# Two helices across a strand edge: designing a binder for a DUF3168 domain protein

## The surface and the starting binder

The target is a DUF3168 domain-containing protein from the Terrabacteria group. The binder covers a face built mostly from strands: C44, A47 and R49 on one, Q82 to V87 on another, then K90 to K95, and T120 to N122. The loops between them add D45, L46, N88 and G89. It is a mixed surface, with greasy patches around A84, V86 and L46, polar threonines and asparagines, and positive charge at R49, K90 and K95.

Target sequence: MILDDIKSFIVQNALADESVIKYDYDSAKGEDLLLLTLCDNIPCDLAMRSRVRITVKFSDLKLTRDTCFALYNLLFPEDNFQKAIVVNGKTMHIKLNQGPYFADKDPSKRHGYVLDITVTYNR

The binder is a 63-residue minibinder that meets this face with two helices. Helix 1 supplies L12, P15, I18, V19, A22, L23, K25 and D26; helix 2 supplies E45, I46, F50 and Y53.

Starting binder sequence: SKKEKLEEKIKLLTPAIIVLGALKKDVEKSIKNGASSDKIKNDKEIFKEFKKYVKEQEKEVLQ

In silico complex, binder last:
Amino acid sequence: MILDDIKSFIVQNALADESVIKYDYDSAKGEDLLLLTLCDNIPCDLAMRSRVRITVKFSDLKLTRDTCFALYNLLFPEDNFQKAIVVNGKTMHIKLNQGPYFADKDPSKRHGYVLDITVTYNR
Amino acid sequence: SKKEKLEEKIKLLTPAIIVLGALKKDVEKSIKNGASSDKIKNDKEIFKEFKKYVKEQEKEVLQ
């Protein structure tokens, strides 16, 4: 499942602890959270194309913003045209849909920064 | 070992070619659907850059 590979990439690059990375569901308990949401999943030839929303919601606003932008810079080191990323034997091409951007509609009053990407990878 | 690293690179050729094929189809679809010139140019550049990556990987496995 592609969210596992994105999580591996994030952990391997020391951007967040595995314990704060969750899938799809925000418990809204106010804990530090890096949420991976699978927004769409479409076959494309012999590949799969997944739209993934990455939401960082840490209690510290600076850490939240810095983590989201650090991830953006790792994924798009030359400003938007992604190189290949190889994780867990998967080759991924990542395209930016939107972000990083601020989102503050969290009932727990955590600050959120969002990065929305499309991942093309071998099935 | 050096042999194990080469074998891993060989295993990654097919995955990379599969992704490249999808990016080529993006170019073909944008042309067929009459997308803007900017979108077509962007899709072509994405395909071209990833093709360069695939060619570099192929060179590393040739002896």
């Amino acid at each position: 499942m592609i969210l596992d590979d994105i999580k591996s990439f994030i952990v391997q690059n020391a951007l967040a602890d595995e314990s704060v990375i969750k899938y799809d569901y925000d418990s809204a308990k106010g804990e530090d959270l890096l949420l991976l949401t699978l927004c769409d999943n479409i076959p494309c030839d012999l590949a799969m194309r997944s739209r993934v929303r990455i939401t960082v919601k840490f209690s510290d606003l600076k850490l939240t913003r810095d983590t989201c932008f650090a991830l953006y810079n790792l994924l798009f080191p030359e400003d938007n045209f992604q190189k290949a990323i190889v994780v867990n034997g998967k080759t991924m091409h990542i395209k930016l849909n939107q972000g990083p951007y601020f989102a503050d509609k969290d009932p727990s009053k955590r600050h959120g920064y969002v990065l929305d990407i499309t991942v093309t990878y071998n099935r | 070992s050096k042999k194990e690293k080469l074998e891993e690179k060989i295993k990654l050729l097919t995955p990379a070619i599969i992704v490249l094929g999808a990016l080529k189809k993006d170019v073909e679809k944008s042309i067929k659907n009459g997308a803007s010139s900017d979108k077509i140019k962007n899709d072509k550049e994405i395909f071209k850059e990833f093709k360069k990556y695939v060619k570099e990987q192929e060179k590393e496995v040739l002896q």

Every structure and every binding outcome described here was computed; none was measured in a laboratory. Each round below tested one or two mutations on the running best, which at first was the starting design.

## Helix 1 over L46, G89 and N122

The first round paired I18A with E28I, both in helix 1, and the pair was predicted to be strongly deleterious. In the starting design I18 lay against the target's L46, A47 and N122, while E28 had no lasting contact. The model could not settle on a placement for the double mutant, so its new contacts cannot be read. Alanine offers much less greasy surface than isoleucine, which may have contributed, but the two mutations were not separated here.

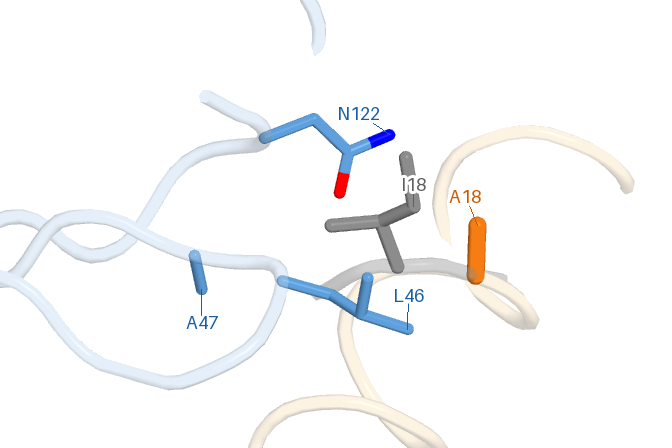
Close-up of I18A with target residues L46, A47 and N122; the old side chain is gray, the new one orange and the target's residues blue. These views use one predicted model apiece and draw its polar contacts as dashes; a bond that most other predictions lack is treated as absent in the text.

Next came V19Q with A22V, one helical turn apart at the middle of helix 1. This pair also fell far behind in the prediction. V19 had rested on the target's T91, T120 and Y121, and A22 on C44; afterward the model gave no trustworthy placement. Putting a polar glutamine where valine had been buried against the target is a plausible cause, though the round alone cannot clear A22V of blame.

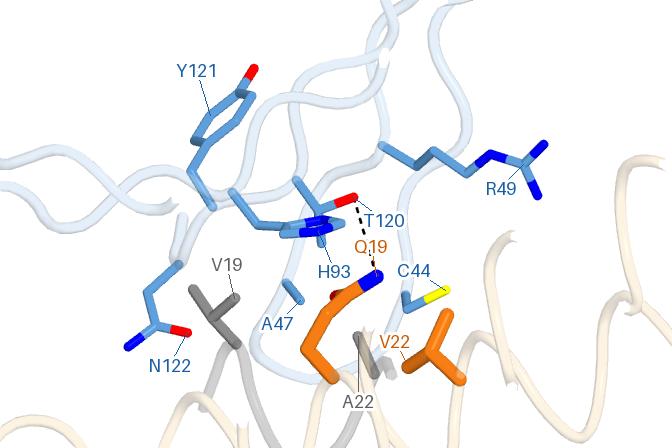
Close-up of V19Q and A22V with target residues C44, A47, R49, H93, T120, Y121 and N122.

The third round combined L12W with A22G. It was predicted to be strongly deleterious as well, so the starting design remained the running best. L12 had touched the target's V86 and G89, and A22 had touched C44. Again the binder's position became uncertain. Tryptophan is far bulkier than leucine and glycine has no side chain to offer C44, so either change could have hurt.

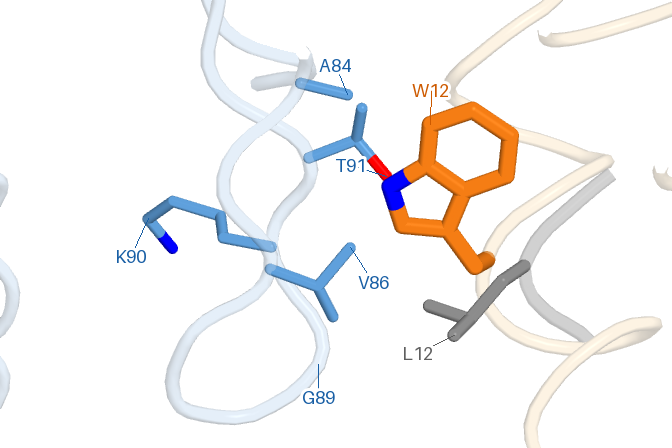
Close-up of L12W, laid onto the earlier design's pose, with target residues A84, V86, G89, K90 and T91.

P15G was tried alone, near the start of the stretch of helix 1 that faces the target. It was predicted to be beneficial and was carried forward. P15 had sat against the target's N122; G15 made only faint contact with N122 and T91. The binder thus lost side-chain contact yet improved in the prediction, and the contacts do not explain why.

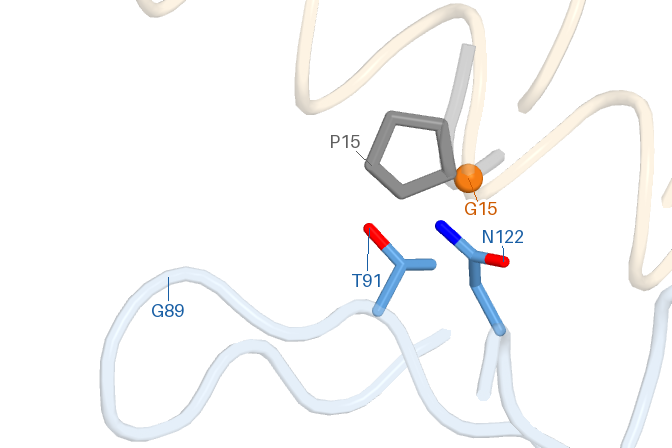
Close-up of P15G with target residues G89, T91 and N122.

## Helix 2 over A84 and H93

With P15G in place, attention moved to helix 2 and F50I. The prediction put it far behind the running best. F50 had covered both A84 and H93 on the target, whereas I50 kept H93 and lost A84. Isoleucine is greasy too, so the likelier shortfall is the size or the flat aromatic ring of phenylalanine.

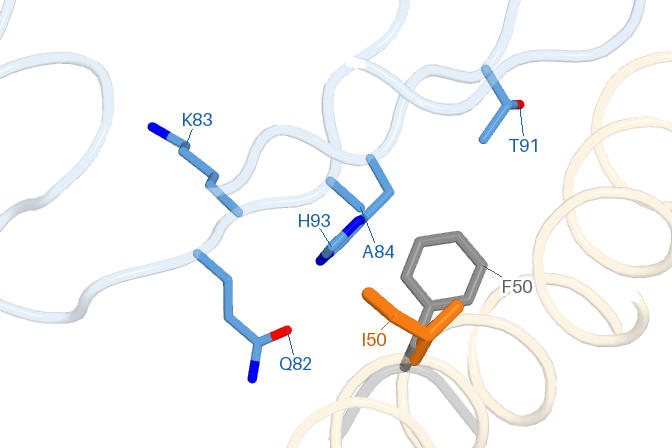
Close-up of F50I with target residues Q82, K83, A84, T91 and H93.

Y53W followed, one turn farther along helix 2. It came out behind in the prediction, by a plain but not drastic margin, and was dropped. Y53 had touched the target's A84 and T91. W53 kept both and added V86, and A16 in helix 1 picked up a contact with T91. On contacts alone this looks like a gain, so they do not account for the loss.

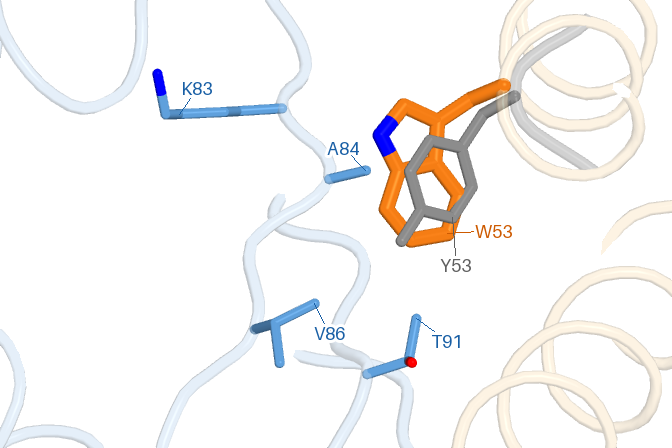
Close-up of Y53W with target residues K83, A84, V86 and T91.

K39Q lies near the beginning of helix 2. The mutation was predicted to be neutral, and the running best was kept. Neither the lysine nor the glutamine held any steady contact with the target, which fits the result: removing a positive charge there had little to act on.

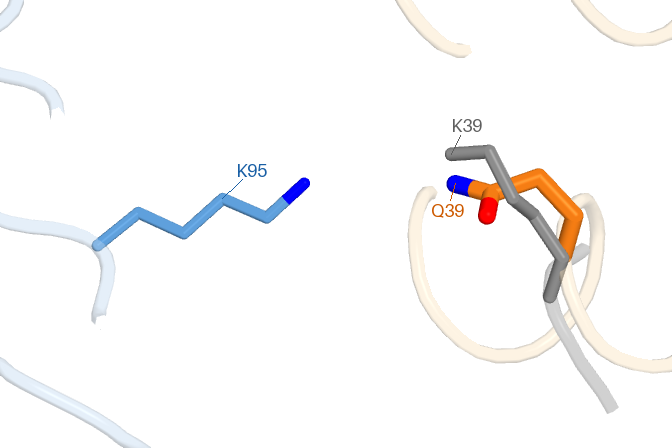
Close-up of K39Q with target residue K95.

## Helix 1 again, from G89 to R49

The next round returned to two positions seen before, this time as L12Y with A22V. Together they were predicted to be beneficial, and both were carried forward. L12 had been resting on the target's G89. Y12 reached V86, G89 and K90, its side chain hydrogen-bonded to the backbone of G89, and its own backbone hydrogen-bonded to T91. V22 kept C44 and added T120. Elsewhere, A16 now touched T91 and K25 formed a salt bridge with D45. Tyrosine can combine an aromatic surface with a polar hydroxyl, which probably suits this spot, but the round does not divide the credit between the two mutations. It does show that A22V can be tolerated in a good design.

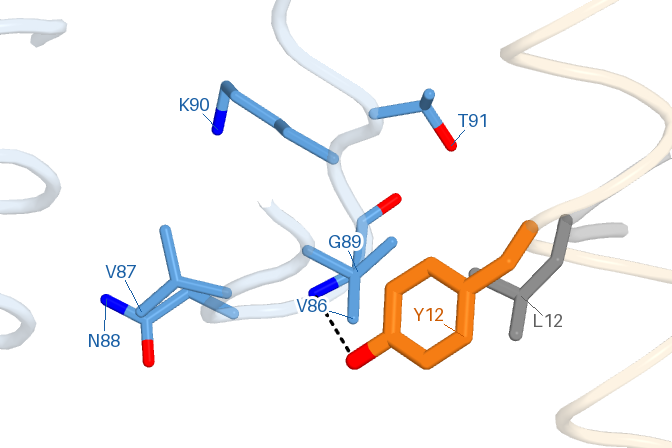
Close-up of L12Y with target residues V86, V87, N88, G89, K90 and T91.

L23F, beside the new V22, was predicted to be neutral, so L23 stayed. The leucine had been lying against the target's H93; the phenylalanine kept that contact and reached T120 as well. Both side chains are greasy and of substantial size, which may be all this position asks for.

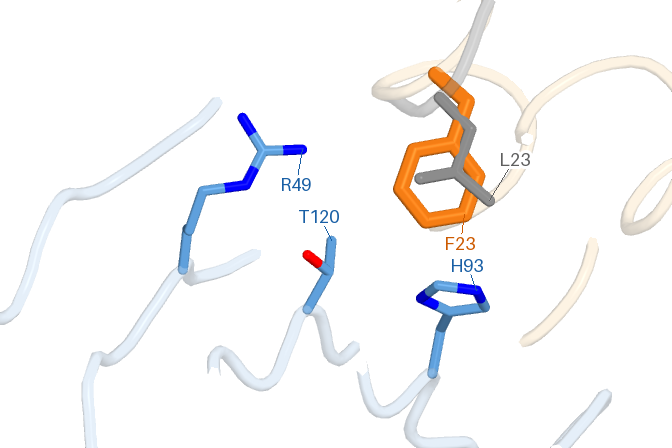
Close-up of L23F with target residues R49, H93 and T120.

I18L and V19L were then made together. The pair came out behind in the prediction and was discarded. I18 had held L46, A47 and N122 on the target, but L18 held nothing steadily. At the neighboring position, V19 had touched T120 and Y121, and L19 touched T91 and Y121. The binder also settled in a different pose. Leucine is as greasy as isoleucine, so shape rather than greasiness may be what mattered, though the two changes cannot be told apart.

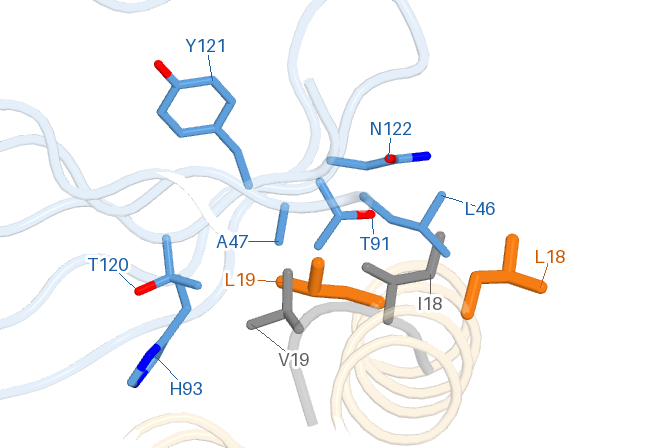
Close-up of V19L and I18L with target residues L46, A47, T91, H93, T120, Y121 and N122.

I18A now had a round to itself. By itself it was predicted to be deleterious, and the running best stood. Of the isoleucine's contacts with L46, A47 and N122, the alanine kept only L46. K39, in helix 2, also ended up near the target's K95, placing two positive charges close together. The smaller side chain probably left part of the target's surface uncovered.

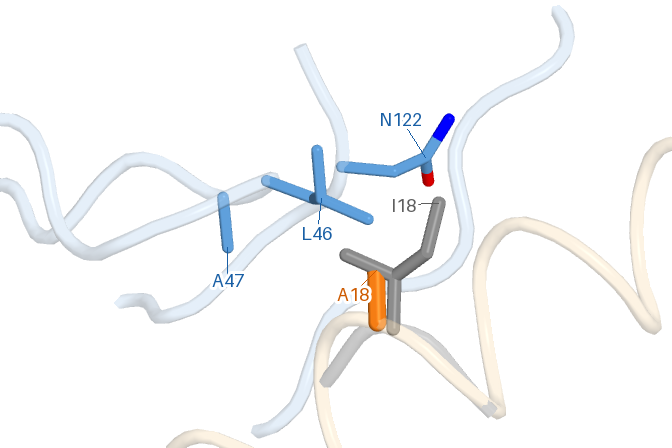
Close-up of I18A with target residues L46, A47 and N122.

D26N changed the acidic residue toward the far end of helix 1's contact stretch. It was predicted to be strongly deleterious. D26 had formed a salt bridge with the target's R49. Asparagine is close to aspartate in size but carries no charge, and with it the model lost confidence in where the binder sat. The missing negative charge is the natural suspect.

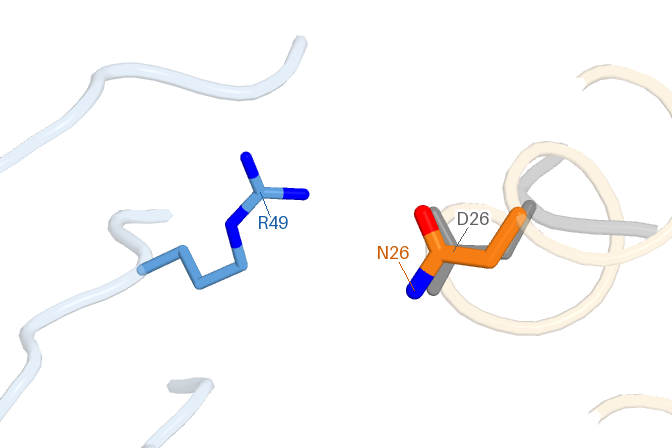
Close-up of D26N with target residue R49.

## The flanks and the T91 contact

K11P in helix 1 was paired with E45H in helix 2. This combination, too, fell far behind in the prediction. K11 had touched the target's G89, and P11 had no steady contact. E45 had none in the running best, while H45 brushed Q82. Proline tends to disrupt a helix when placed inside one, so K11P is the likelier culprit, although the pair was never split.

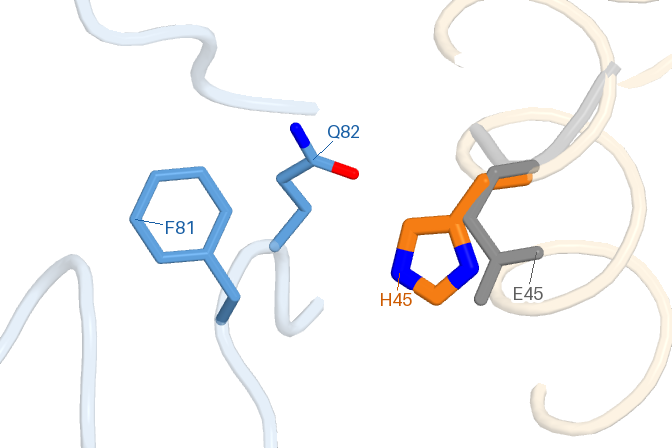
Close-up of E45H with target residues F81 and Q82.

E49Q, on helix 2, was predicted to be neutral and was not adopted. Both the glutamate and the glutamine lay against the target's F81. The two are nearly the same size, and the negative charge appears to have counted for little beside that aromatic ring.

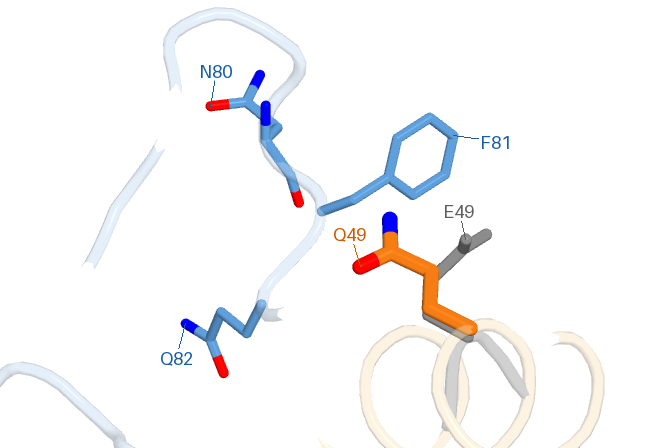
Close-up of E49Q with target residues N80, F81 and Q82.

A16G, next to the earlier P15G, was predicted to be beneficial and joined the running best. A16 had been in contact with the target's T91, and G16 only grazed it. In exchange, Q57 in helix 2 gained a hydrogen bond to T91. The smaller residue may have left room for that, but this is an inference.

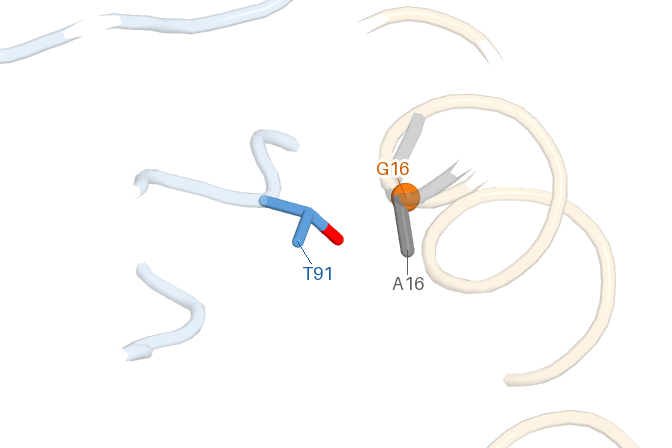
Close-up of A16G with target residue T91.

D26Q and F50Q were made together, one on each helix. The prediction was strongly deleterious. D26 had its salt bridge with R49, and F50 its contacts with A84 and H93; with both replaced by glutamine, no dependable placement remained. The pair removed a charge and a greasy aromatic ring at once, and either loss could plausibly have hurt.

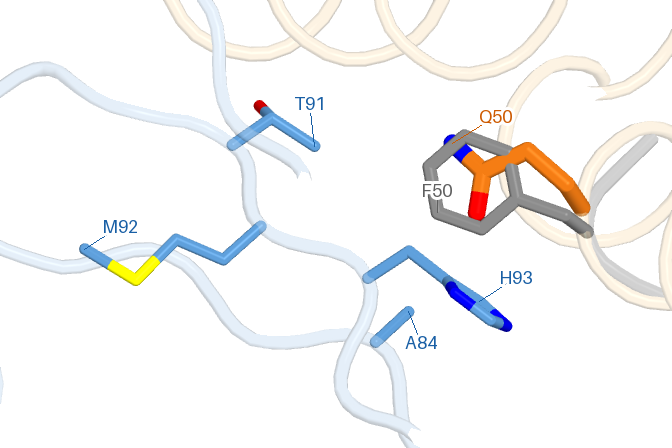
Close-up of F50Q, laid onto the earlier design's pose, with target residues A84, T91, M92 and H93.

K11R kept the positive charge at position 11. It was predicted to be neutral, so the lysine was retained. K11 had rested on the target's G89, and R11 touched it only lightly. That contact seems to matter little as long as the residue remains long and positively charged.

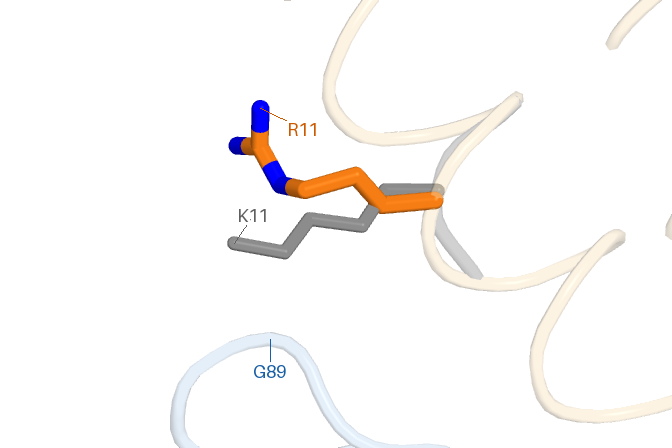
Close-up of K11R with target residue G89.

## The final design

The best design overall was the one reached with A16G. It carries L12Y, P15G, A16G and A22V, and it is predicted to be far better than the starting design, with a confidently modelled interface.

Final binder sequence: SKKEKLEEKIKYLTGGIIVLGVLKKDVEKSIKNGASSDKIKNDKEIFKEFKKYVKEQEKEVLQ

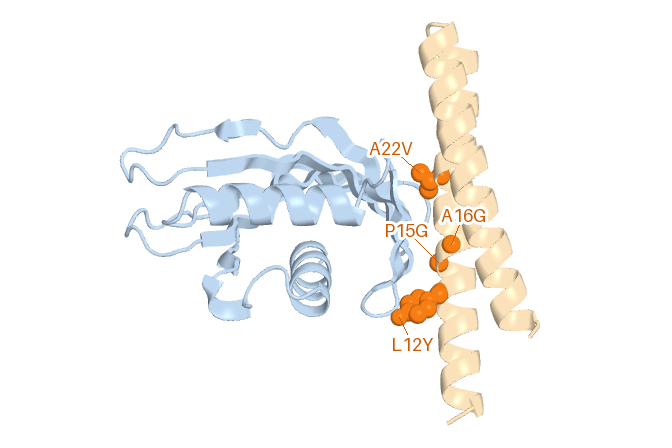
The whole final complex, with the target pale blue, the binder pale orange and the side chains that differ from the start shown as orange spheres.

## What this target wants from a binder

The predictions favor a helix 1 that is greasy in its middle, charged at its far end and very small where it passes T91 and N122. Position 18 should stay isoleucine, which covers L46, A47 and N122: alanine alone was worse, and leucine did poorly alongside V19L. Valine is the safe choice at 19, against T120 and Y121, although its replacements were only tried in pairs. Position 23 accepts leucine or phenylalanine against H93.

Position 26 needs a negative charge for R49, and aspartate supplies it; even the closely matched asparagine was predicted to cost a great deal. K25 pairs with D45 in the final model, but was never varied. Glycine is favored at both 15 and 16, each tested alone, even though it touches the target less than the residue it replaced.

Near V86, G89 and K90, tyrosine at 12 looks good, as does valine at 22 beside C44 and T120, with the caution that they improved the design together. Tryptophan at 12 failed only in company with A22G, so the case against it is weaker.

On helix 2, phenylalanine at 50 is the anchor over A84 and H93, and neither isoleucine nor, in a pair, glutamine replaced it. Tyrosine at 53 is preferred to tryptophan, for reasons the contacts do not reveal. Q57 is worth keeping for its modelled hydrogen bond to T91.

Positions 39 and 49 tolerate glutamine and leave room for other design needs. Position 11 accepts lysine or arginine, while proline there is best avoided. Above all, the predictions warn against trading the greasy contacts of helix 1 or F50 for polar ones, and against neutralizing D26.